The binder covers a mixed surface on the mycobacterial cyclopropane-fatty-acyl-phospholipid synthase: a β-strand whose backbone is open to pairing, with helices nearby that present aromatic and aliphatic side chains.

Target sequence: MGYRSWPRYFAALEQLVRPGGPVAIQAITMPHHRMLATRHTQTWIQKYIFPGGLLPSTQAIIDITGQHTGLRIVDAASLRPHYAETLRLWRERFMQRRDGLAHLGFDEVFARMWELYLAYSEAGFRSGYLDVYQWTLIREGPP

Starting minibinder, 63 residues: MRTLFTLRFNNHLYDIAVDGDRAEVFSDDPRRRLRVEEVADGIYRPVEDDDEFYVLVIGAFRS

Backbone model:
Amino acid sequence: MGYRSWPRYFAALEQLVRPGGPVAIQAITMPHHRMLATRHTQTWIQKYIFPGGLLPSTQAIIDITGQHTGLRIVDAASLRPHYAETLRLWRERFMQRRDGLAHLGFDEVFARMWELYLAYSEAGFRSGYLDVYQWTLIREGPP
Amino acid sequence: MRTLFTLRFNNHLYDIAVDGDRAEVFSDDPRRRLRVEEVADGIYRPVEDDDEFYVLVIGAFRS
Repeated sequence: MGYRSWPRYFAALEQLVRPGGPVAIQAITMPHHRMLATRHTQTWIQKYIFPGGLLPSTQAIIDITGQHTGLRIVDAASLRPHYAETLRLWRERFMQRRDGLAHLGFDEVFARMWELYLAYSEAGFRSGYLDVYQWTLIREGPP
Repeated sequence: MRTLFTLRFNNHLYDIAVDGDRAEVFSDDPRRRLRVEEVADGIYRPVEDDDEFYVLVIGAFRS
């Protein structure tokens, strides 16, 4: 899903919620200038972390909801430090259950790729190259 | 298959796990648990809650 599809996607979301109703958006984000610089190319993140997906910036979310929808942002929060720790705990739990995965015939190559994926994602969040933002929005409706 | 991510909503934190066409929402309040369904790519709603809300997730980890 590319940058040009986002306005229609968010407009469709608005149509699902009732007037005055709440919407939560959680997105893994990257810095705006980097999003713009890479929106037409395949980056490491798109190739290995989110195949076929483009990560938005916070500015893109603000611009699209404000310019193309009647959704009003009423709260925003970054979860970057907590998300890095969450990924570390997920990796630990995954590693603790690897014997059970082998019992079910789970591929060792897949397990190593998944562990690497979690470690790269954790490093992205610790460095600030990745972030997770949550917005609470309200659909403005007719009076 | 499970995807776990964290959502803040209504002053609560929710850990969301998805397994196929089913999802469980875990709250920091253990008495609050929401089943959600995917109604469009990346868009979820509660299936059993009288107060409708929608959750959009962009960039979920997949296994």

All structures and outcomes described here are model predictions, and none comes from an experiment.

In the starting design, Y54, L56 and I58 on the binder's sixth strand form backbone hydrogen bonds along target A24, Q26 and I28. Binder I43 and L56 rest against the target helix bearing Y9 and L13, while the binder's first strand runs past target Q134. Each candidate carries substitutions in the binder and is compared with the parent, the best design up to that point.

## Candidate 1: T6H

T6H, in the first strand, leaves predicted binding about the same. The threonine hydrogen-bonds to target Q134 through the backbone, whereas histidine finds no lasting partner. The binder shifts, gaining packing on target W90 and losing some on L13 and L16, changes that may offset each other.

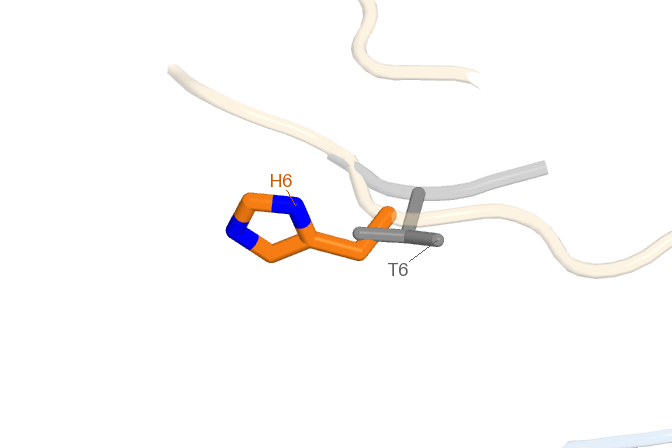
T6H is shown with the old binder overlaid on the new pose, the old side chain in gray and the new in orange; target residues, blue in close-ups, are too distant to appear here. Only one of the repeated predictions is pictured each time, with dashes for its possible hydrogen bonds; the discussion ignores those that don't recur across predictions.

## Candidate 2: F5V+L7N+R8N

F5V+L7N+R8N is expected neither to help nor to hurt. Binder position 7 loses its packing on target A24 and Q134, and position 8 its backbone hydrogen bond to Q134. In the shifted pose, V5 engages Q134, where F5 lay against target Q26. The first strand seems able to trade one set of contacts for another.

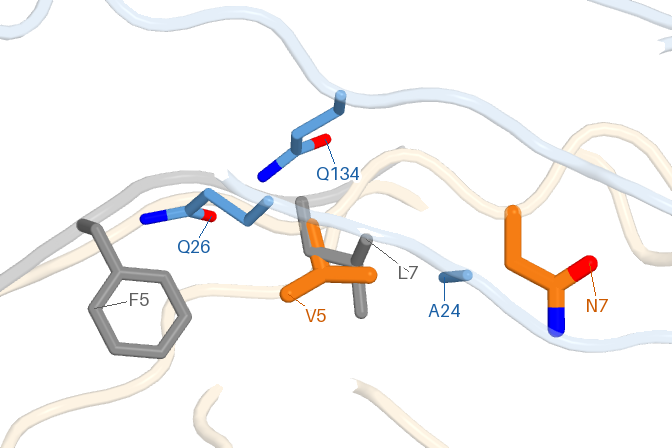
L7N and F5V appear with target A24, Q26 and Q134, the old binder overlaid on the new pose.

## Candidate 3: L7Y+G42I+I43L

L7Y+G42I+I43L is predicted to impair binding. In the parent, L7 lies against target A24 and Q134, loop residue G42 grazes target Y9, and I43 fits against target Y9, L13 and L16. The candidate cannot be placed reliably. Added bulk, a stiffer loop or an altered fit to the helix could each be responsible.

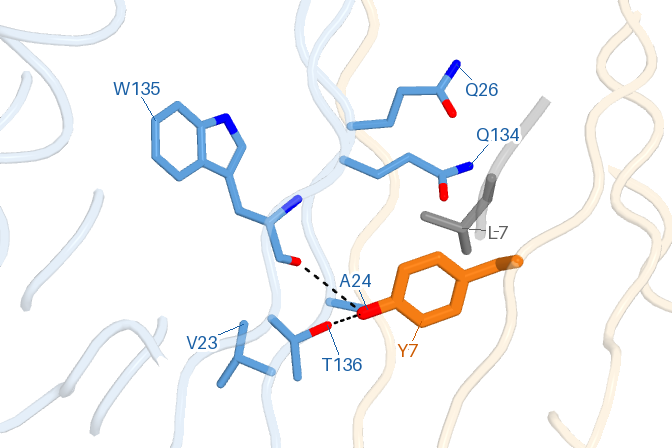
L7Y is shown among target residues including A24, Q26 and Q134.

## Candidate 4: L4R

With L4R, predicted binding is essentially unchanged. The first-strand leucine only brushes target W90, so little is presumably lost when arginine makes no stable contact. As the binder shifts, its V55 picks up the backbone hydrogen bonding to target A24 that L56 gives up.

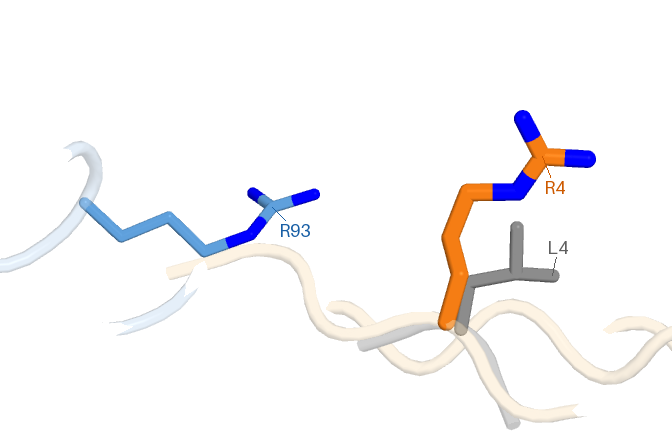
L4R appears near target R93, with the old binder superposed on the new pose.

## Candidate 5: V57S

V57S, in the sixth strand, makes little difference to predicted binding. Valine scarcely reaches target Q26, whereas serine hydrogen-bonds to target Y9, contacts L13 and I25, and pairs with the backbone of A24 and Q26. Binder L56 meanwhile loses contact with target L13, which may cancel the gain.

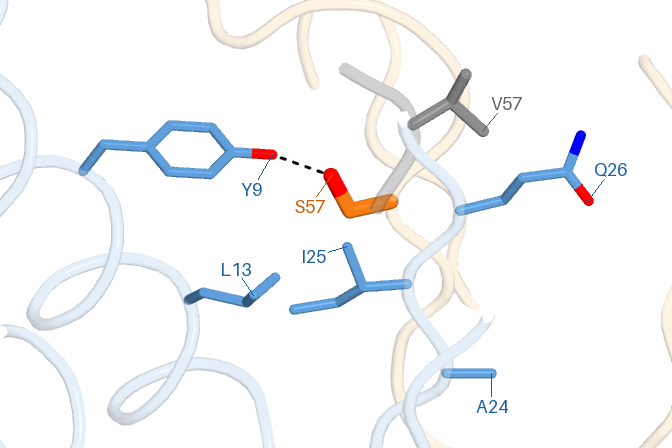
V57S is shown with target Y9, L13, A24, I25 and Q26.

## Candidate 6: T6N

The expected effect of T6N is neutral. Like histidine, asparagine gives up the backbone hydrogen bond to target Q134, and the binder moves. Its F5 now meets target A24 and Q134, and its D49 forms a salt bridge with target R18. Threonine therefore appears dispensable in this parent.

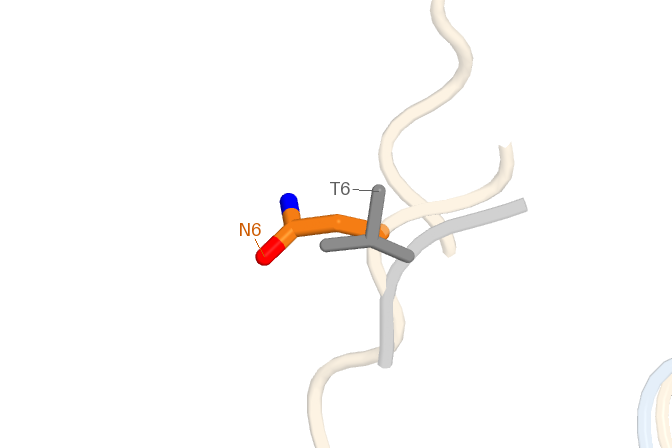
T6N is shown with the old binder overlaid on the new pose and no target residue near enough to draw.

## Candidate 7: L4R+Y54E+V57P

Together, L4R+Y54E+V57P are expected to hurt. The parent's Y54 covers target L16 and V17 and pairs with A24, but no dependable pose emerges for the candidate. Since L4R alone is neutral, suspicion falls on the sixth strand: glutamate brings charge to a nonpolar patch, and proline lacks the amide hydrogen used in strand pairing.

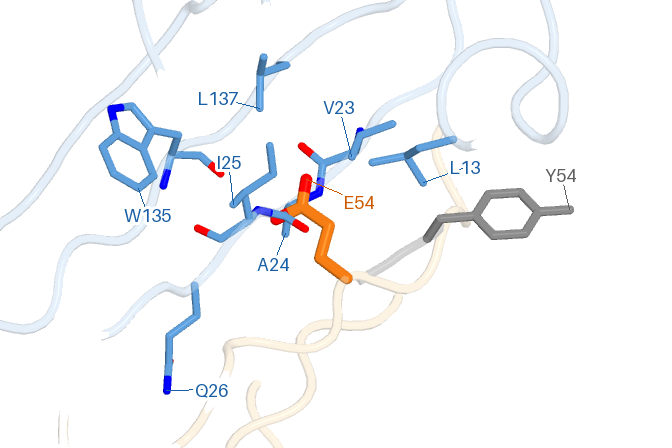
Y54E is overlaid on the parent's pose, near target residues including L13, V23 and A24.

## Candidate 8: V55K

V55K is predicted to impair binding. The valine makes only marginal contact with target A24, and the lysine variant has no reliable placement, so contacts do not explain the result. A β-branched residue may help keep the sixth strand in shape for pairing.

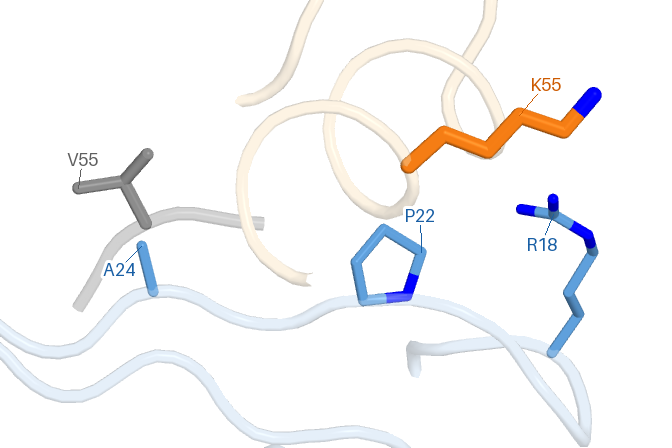
V55K is superposed on the parent's pose beside target R18, P22 and A24.

## Candidate 9: V39G

In the fourth strand, V39G is expected to hurt. Valine just skims target L16, and with glycine the complex becomes uncertain. So slight a contact suggests a cost within the binder itself, since glycine removes side-chain packing and generally destabilizes β-strands.

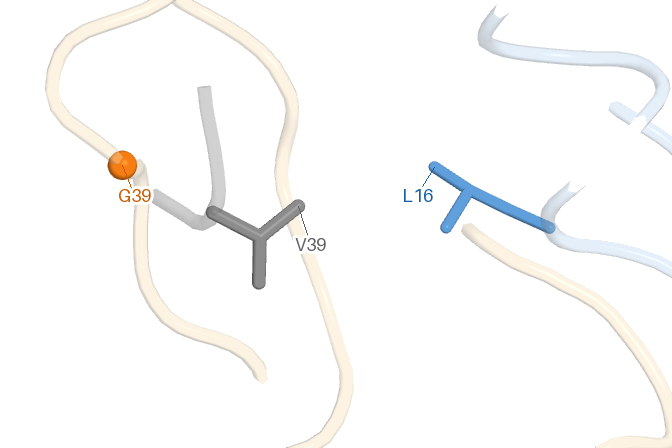
V39G is shown next to target L16.

## Candidate 10: F5L

Predicted binding holds steady with F5L. Phenylalanine lies against target Q26, while the smaller leucine only grazes Q26 and Y83. Elsewhere, binder E52 gains a salt bridge with target R18. The aromatic ring seems unnecessary, and the starting design remains the parent.

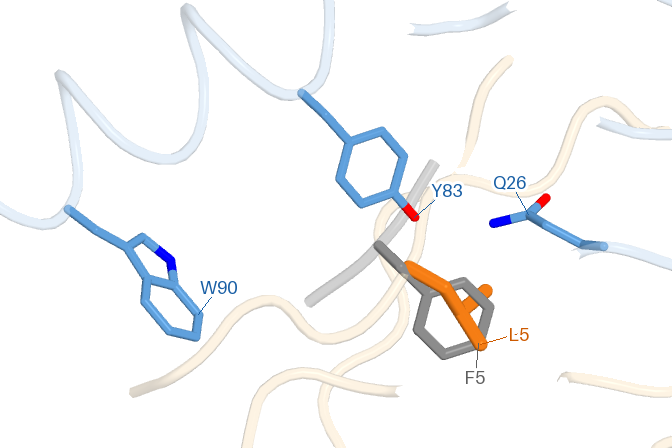
F5L appears with target Q26, Y83 and W90.

## Candidate 11: G42N+F53L+L56I

G42N+F53L+L56I is predicted to improve binding and becomes the parent. Binder L53 settles against target P22 and V23, where phenylalanine hardly reached P22, and neighbouring Y54 gains backbone pairing with P22. Binder I56 retains the strand pairing but exchanges target F10 for V23, while N42, like glycine, only brushes target Y9. A closer fit at this end of the sixth strand is a plausible cause, although the comparison isolates no single substitution.

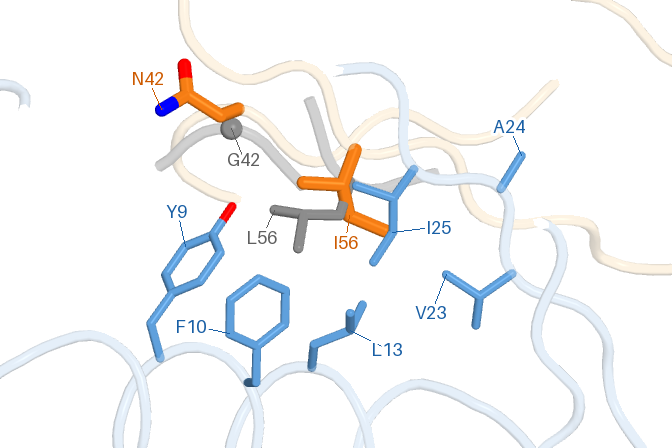
L56I and G42N are shown with target Y9, F10, L13, V23, A24 and I25.

## Candidate 12: R8L+E52D+I58E

On the new parent, R8L+E52D+I58E is expected to hurt. Before substitution, R8 makes a backbone hydrogen bond to target Q134, E52 a salt bridge with target R18, and I58 nonpolar contacts with target A27 and P56. The new arrangement is uncertain. Burying a carboxylate at position 58 could be costly, as could shortening the acid at position 52.

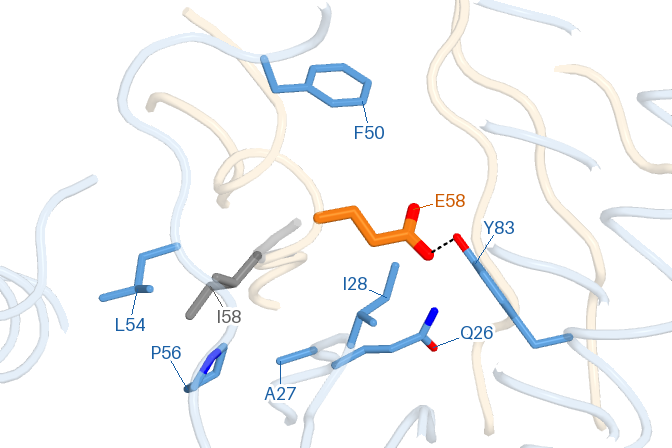
I58E is shown amid target residues including A27, I28, F50 and P56.

## Candidate 13: G59A

G59A is predicted to impair binding. This glycine, in the loop after the sixth strand, lightly touches target I28, F50 and L55, and alanine yields no trustworthy pose. There may be no room for a methyl group, or the loop may need a backbone conformation that favors glycine.

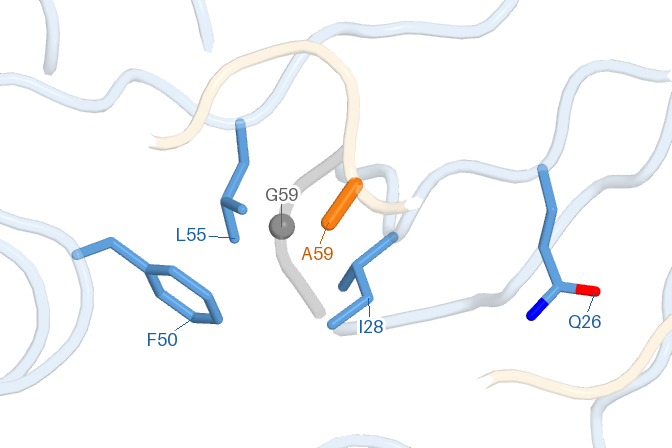
G59A appears with target Q26, I28, F50 and L55.

## Candidate 14: L4F+L7R+I43Y

L4F+L7R+I43Y is expected to hurt severely. In the parent, L4 rests on target W90, L7 is marginal to the interface, and I43 sits against target Y9, L13 and L16. The candidate cannot be positioned with confidence. Tyrosine may be too large for that helical face, but the first-strand substitutions could contribute.

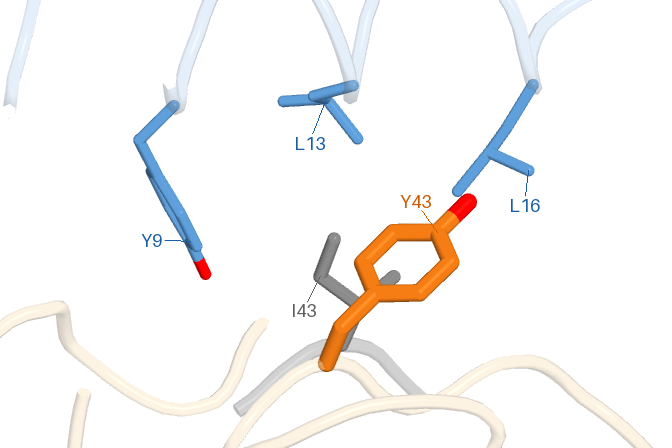
I43Y is overlaid on the parent's pose with target Y9, L13 and L16.

## Candidate 15: I43A+L53Q+F61W

The combination I43A+L53Q+F61W is predicted to impair binding. Each substitution alters a hydrophobic contact: I43 with the target helix, L53 with target P22 and V23, and F61 with target Y83, L87, Y117 and S121. Without a reliable pose, a cavity from alanine, polarity from glutamine and crowding from tryptophan all remain possible causes.

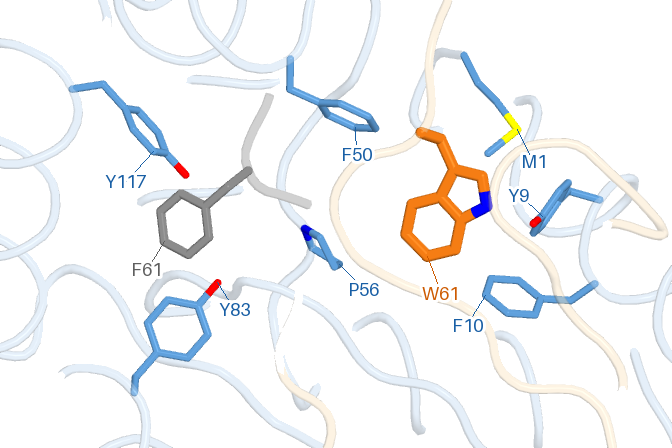
F61W is superposed on the parent's pose among target residues including F50, Y83 and Y117.

## Candidate 16: I58E

On its own, I58E is expected to hurt. Isoleucine pairs with the backbone of target Q26 and I28 while covering A27 and P56; glutamate leaves the binder without a convincing placement. This substitution is thus sufficient for a predicted loss without its companions from candidate 12, probably because a charge is poorly accommodated on this nonpolar surface.

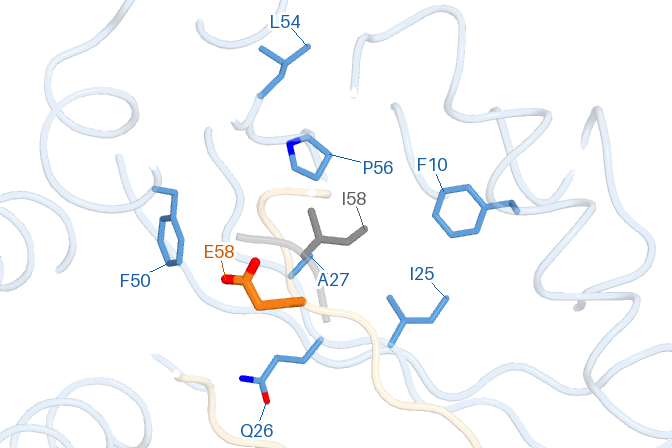
I58E appears with target residues including F10, Q26, A27 and P56.

## Candidate 17: F61V

F61V, in the seventh strand, is expected to help and is carried forward. Valine keeps the contacts with target L87 and Y117 but drops Y83 and S121, and binder R62 now reaches target P51. Some sixth-strand contacts with target P22 and I25 also disappear. Contacts alone hardly explain the gain, though a compact side chain may seat more easily here.

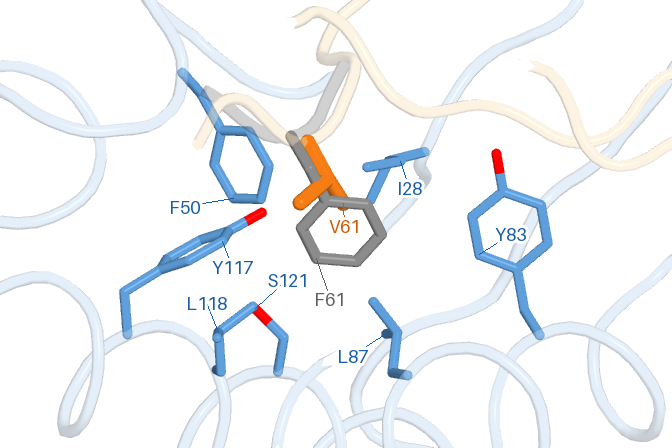
F61V is shown with target residues including Y83, L87, Y117 and S121.

## Candidate 18: L7N+Y54M+I56Y

L7N+Y54M+I56Y is predicted to impair binding greatly. The parent's Y54 and I56 lie against target L16 and L13, respectively, and both pair with the target strand. No secure pose is found for the candidate. Because L7N is tolerated in candidate 2, the sixth-strand substitutions are likelier causes, perhaps through a lost ring at position 54 or excess bulk at 56.

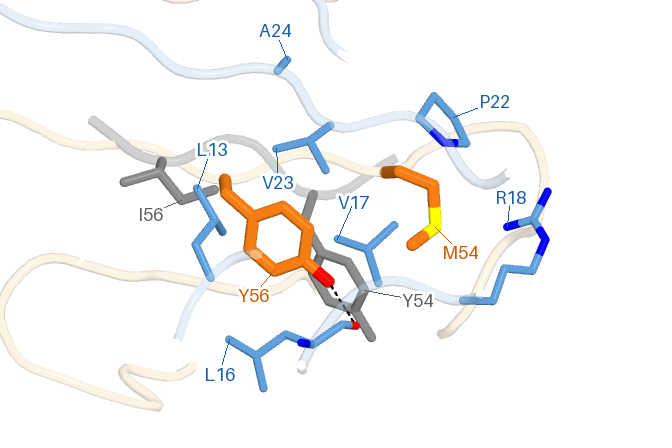
I56Y and Y54M appear near target residues including L13, L16, V23 and A24.

## Candidate 19: I56L

I56L is predicted to improve binding substantially and is retained. In the parent, the isoleucine side chain meets only target L13. Leucine reaches target Y9 and F10 as well, while preserving backbone pairing with A24 and Q26. Binder N42 and I58 also gain contact with target M1, and I43 with target A12. Branching farther from the backbone apparently suits this helix, which suggests that candidate 11 improves despite L56I, although the background differs.

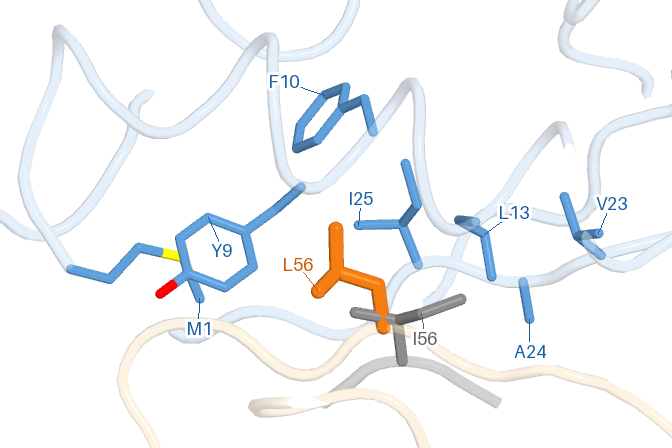
I56L is shown with target residues including M1, Y9, F10 and L13.

## The resulting design

Candidate 19 is the best design overall. It differs from the start by G42N+F53L+F61V, is predicted to bind far better, and has a confidently modelled interface.

Final sequence: MRTLFTLRFNNHLYDIAVDGDRAEVFSDDPRRRLRVEEVADNIYRPVEDDDELYVLVIGAVRS

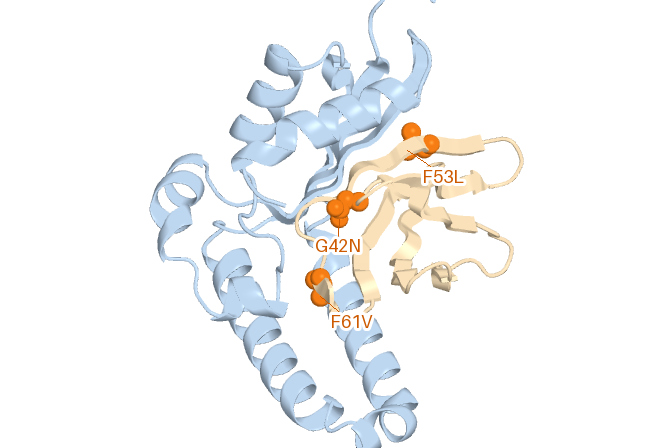
The final complex is shown with the target in pale blue, the binder in pale orange and the side chains that differ from the start as orange spheres.

## What the target asks of a binder

The predictions favor a binder strand that pairs with target A24, Q26 and I28 and covers the adjacent surface with well-fitted, largely nonpolar side chains. Binder Y54 lies on target L16, L56 on target Y9, F10 and L13, and I58 on target A27 and P56. Single substitutions give the firmest guidance: leucine is preferred to isoleucine at position 56, valine to lysine at 55, and isoleucine to glutamate at 58.

Around this strand, the models favor a compact valine at binder position 61 near target Y117, glycine at 59 and valine at 39. Leucine at 53, against target P22 and V23, and isoleucine at 43, against target L13 and L16, also appear suitable, though they and N42 are assessed only in combinations. The binder's first strand is more forgiving, accepting several substitutions at positions 4 to 8 without predicted benefit.

The predictions argue against charge in the middle of the pairing strand, against removing the side chain at position 39 and against adding one at 59. Less directly, they discourage proline at 57 and large aromatic residues at 43 and 56, where the target helix seems to prefer medium-sized aliphatic side chains of matching shape.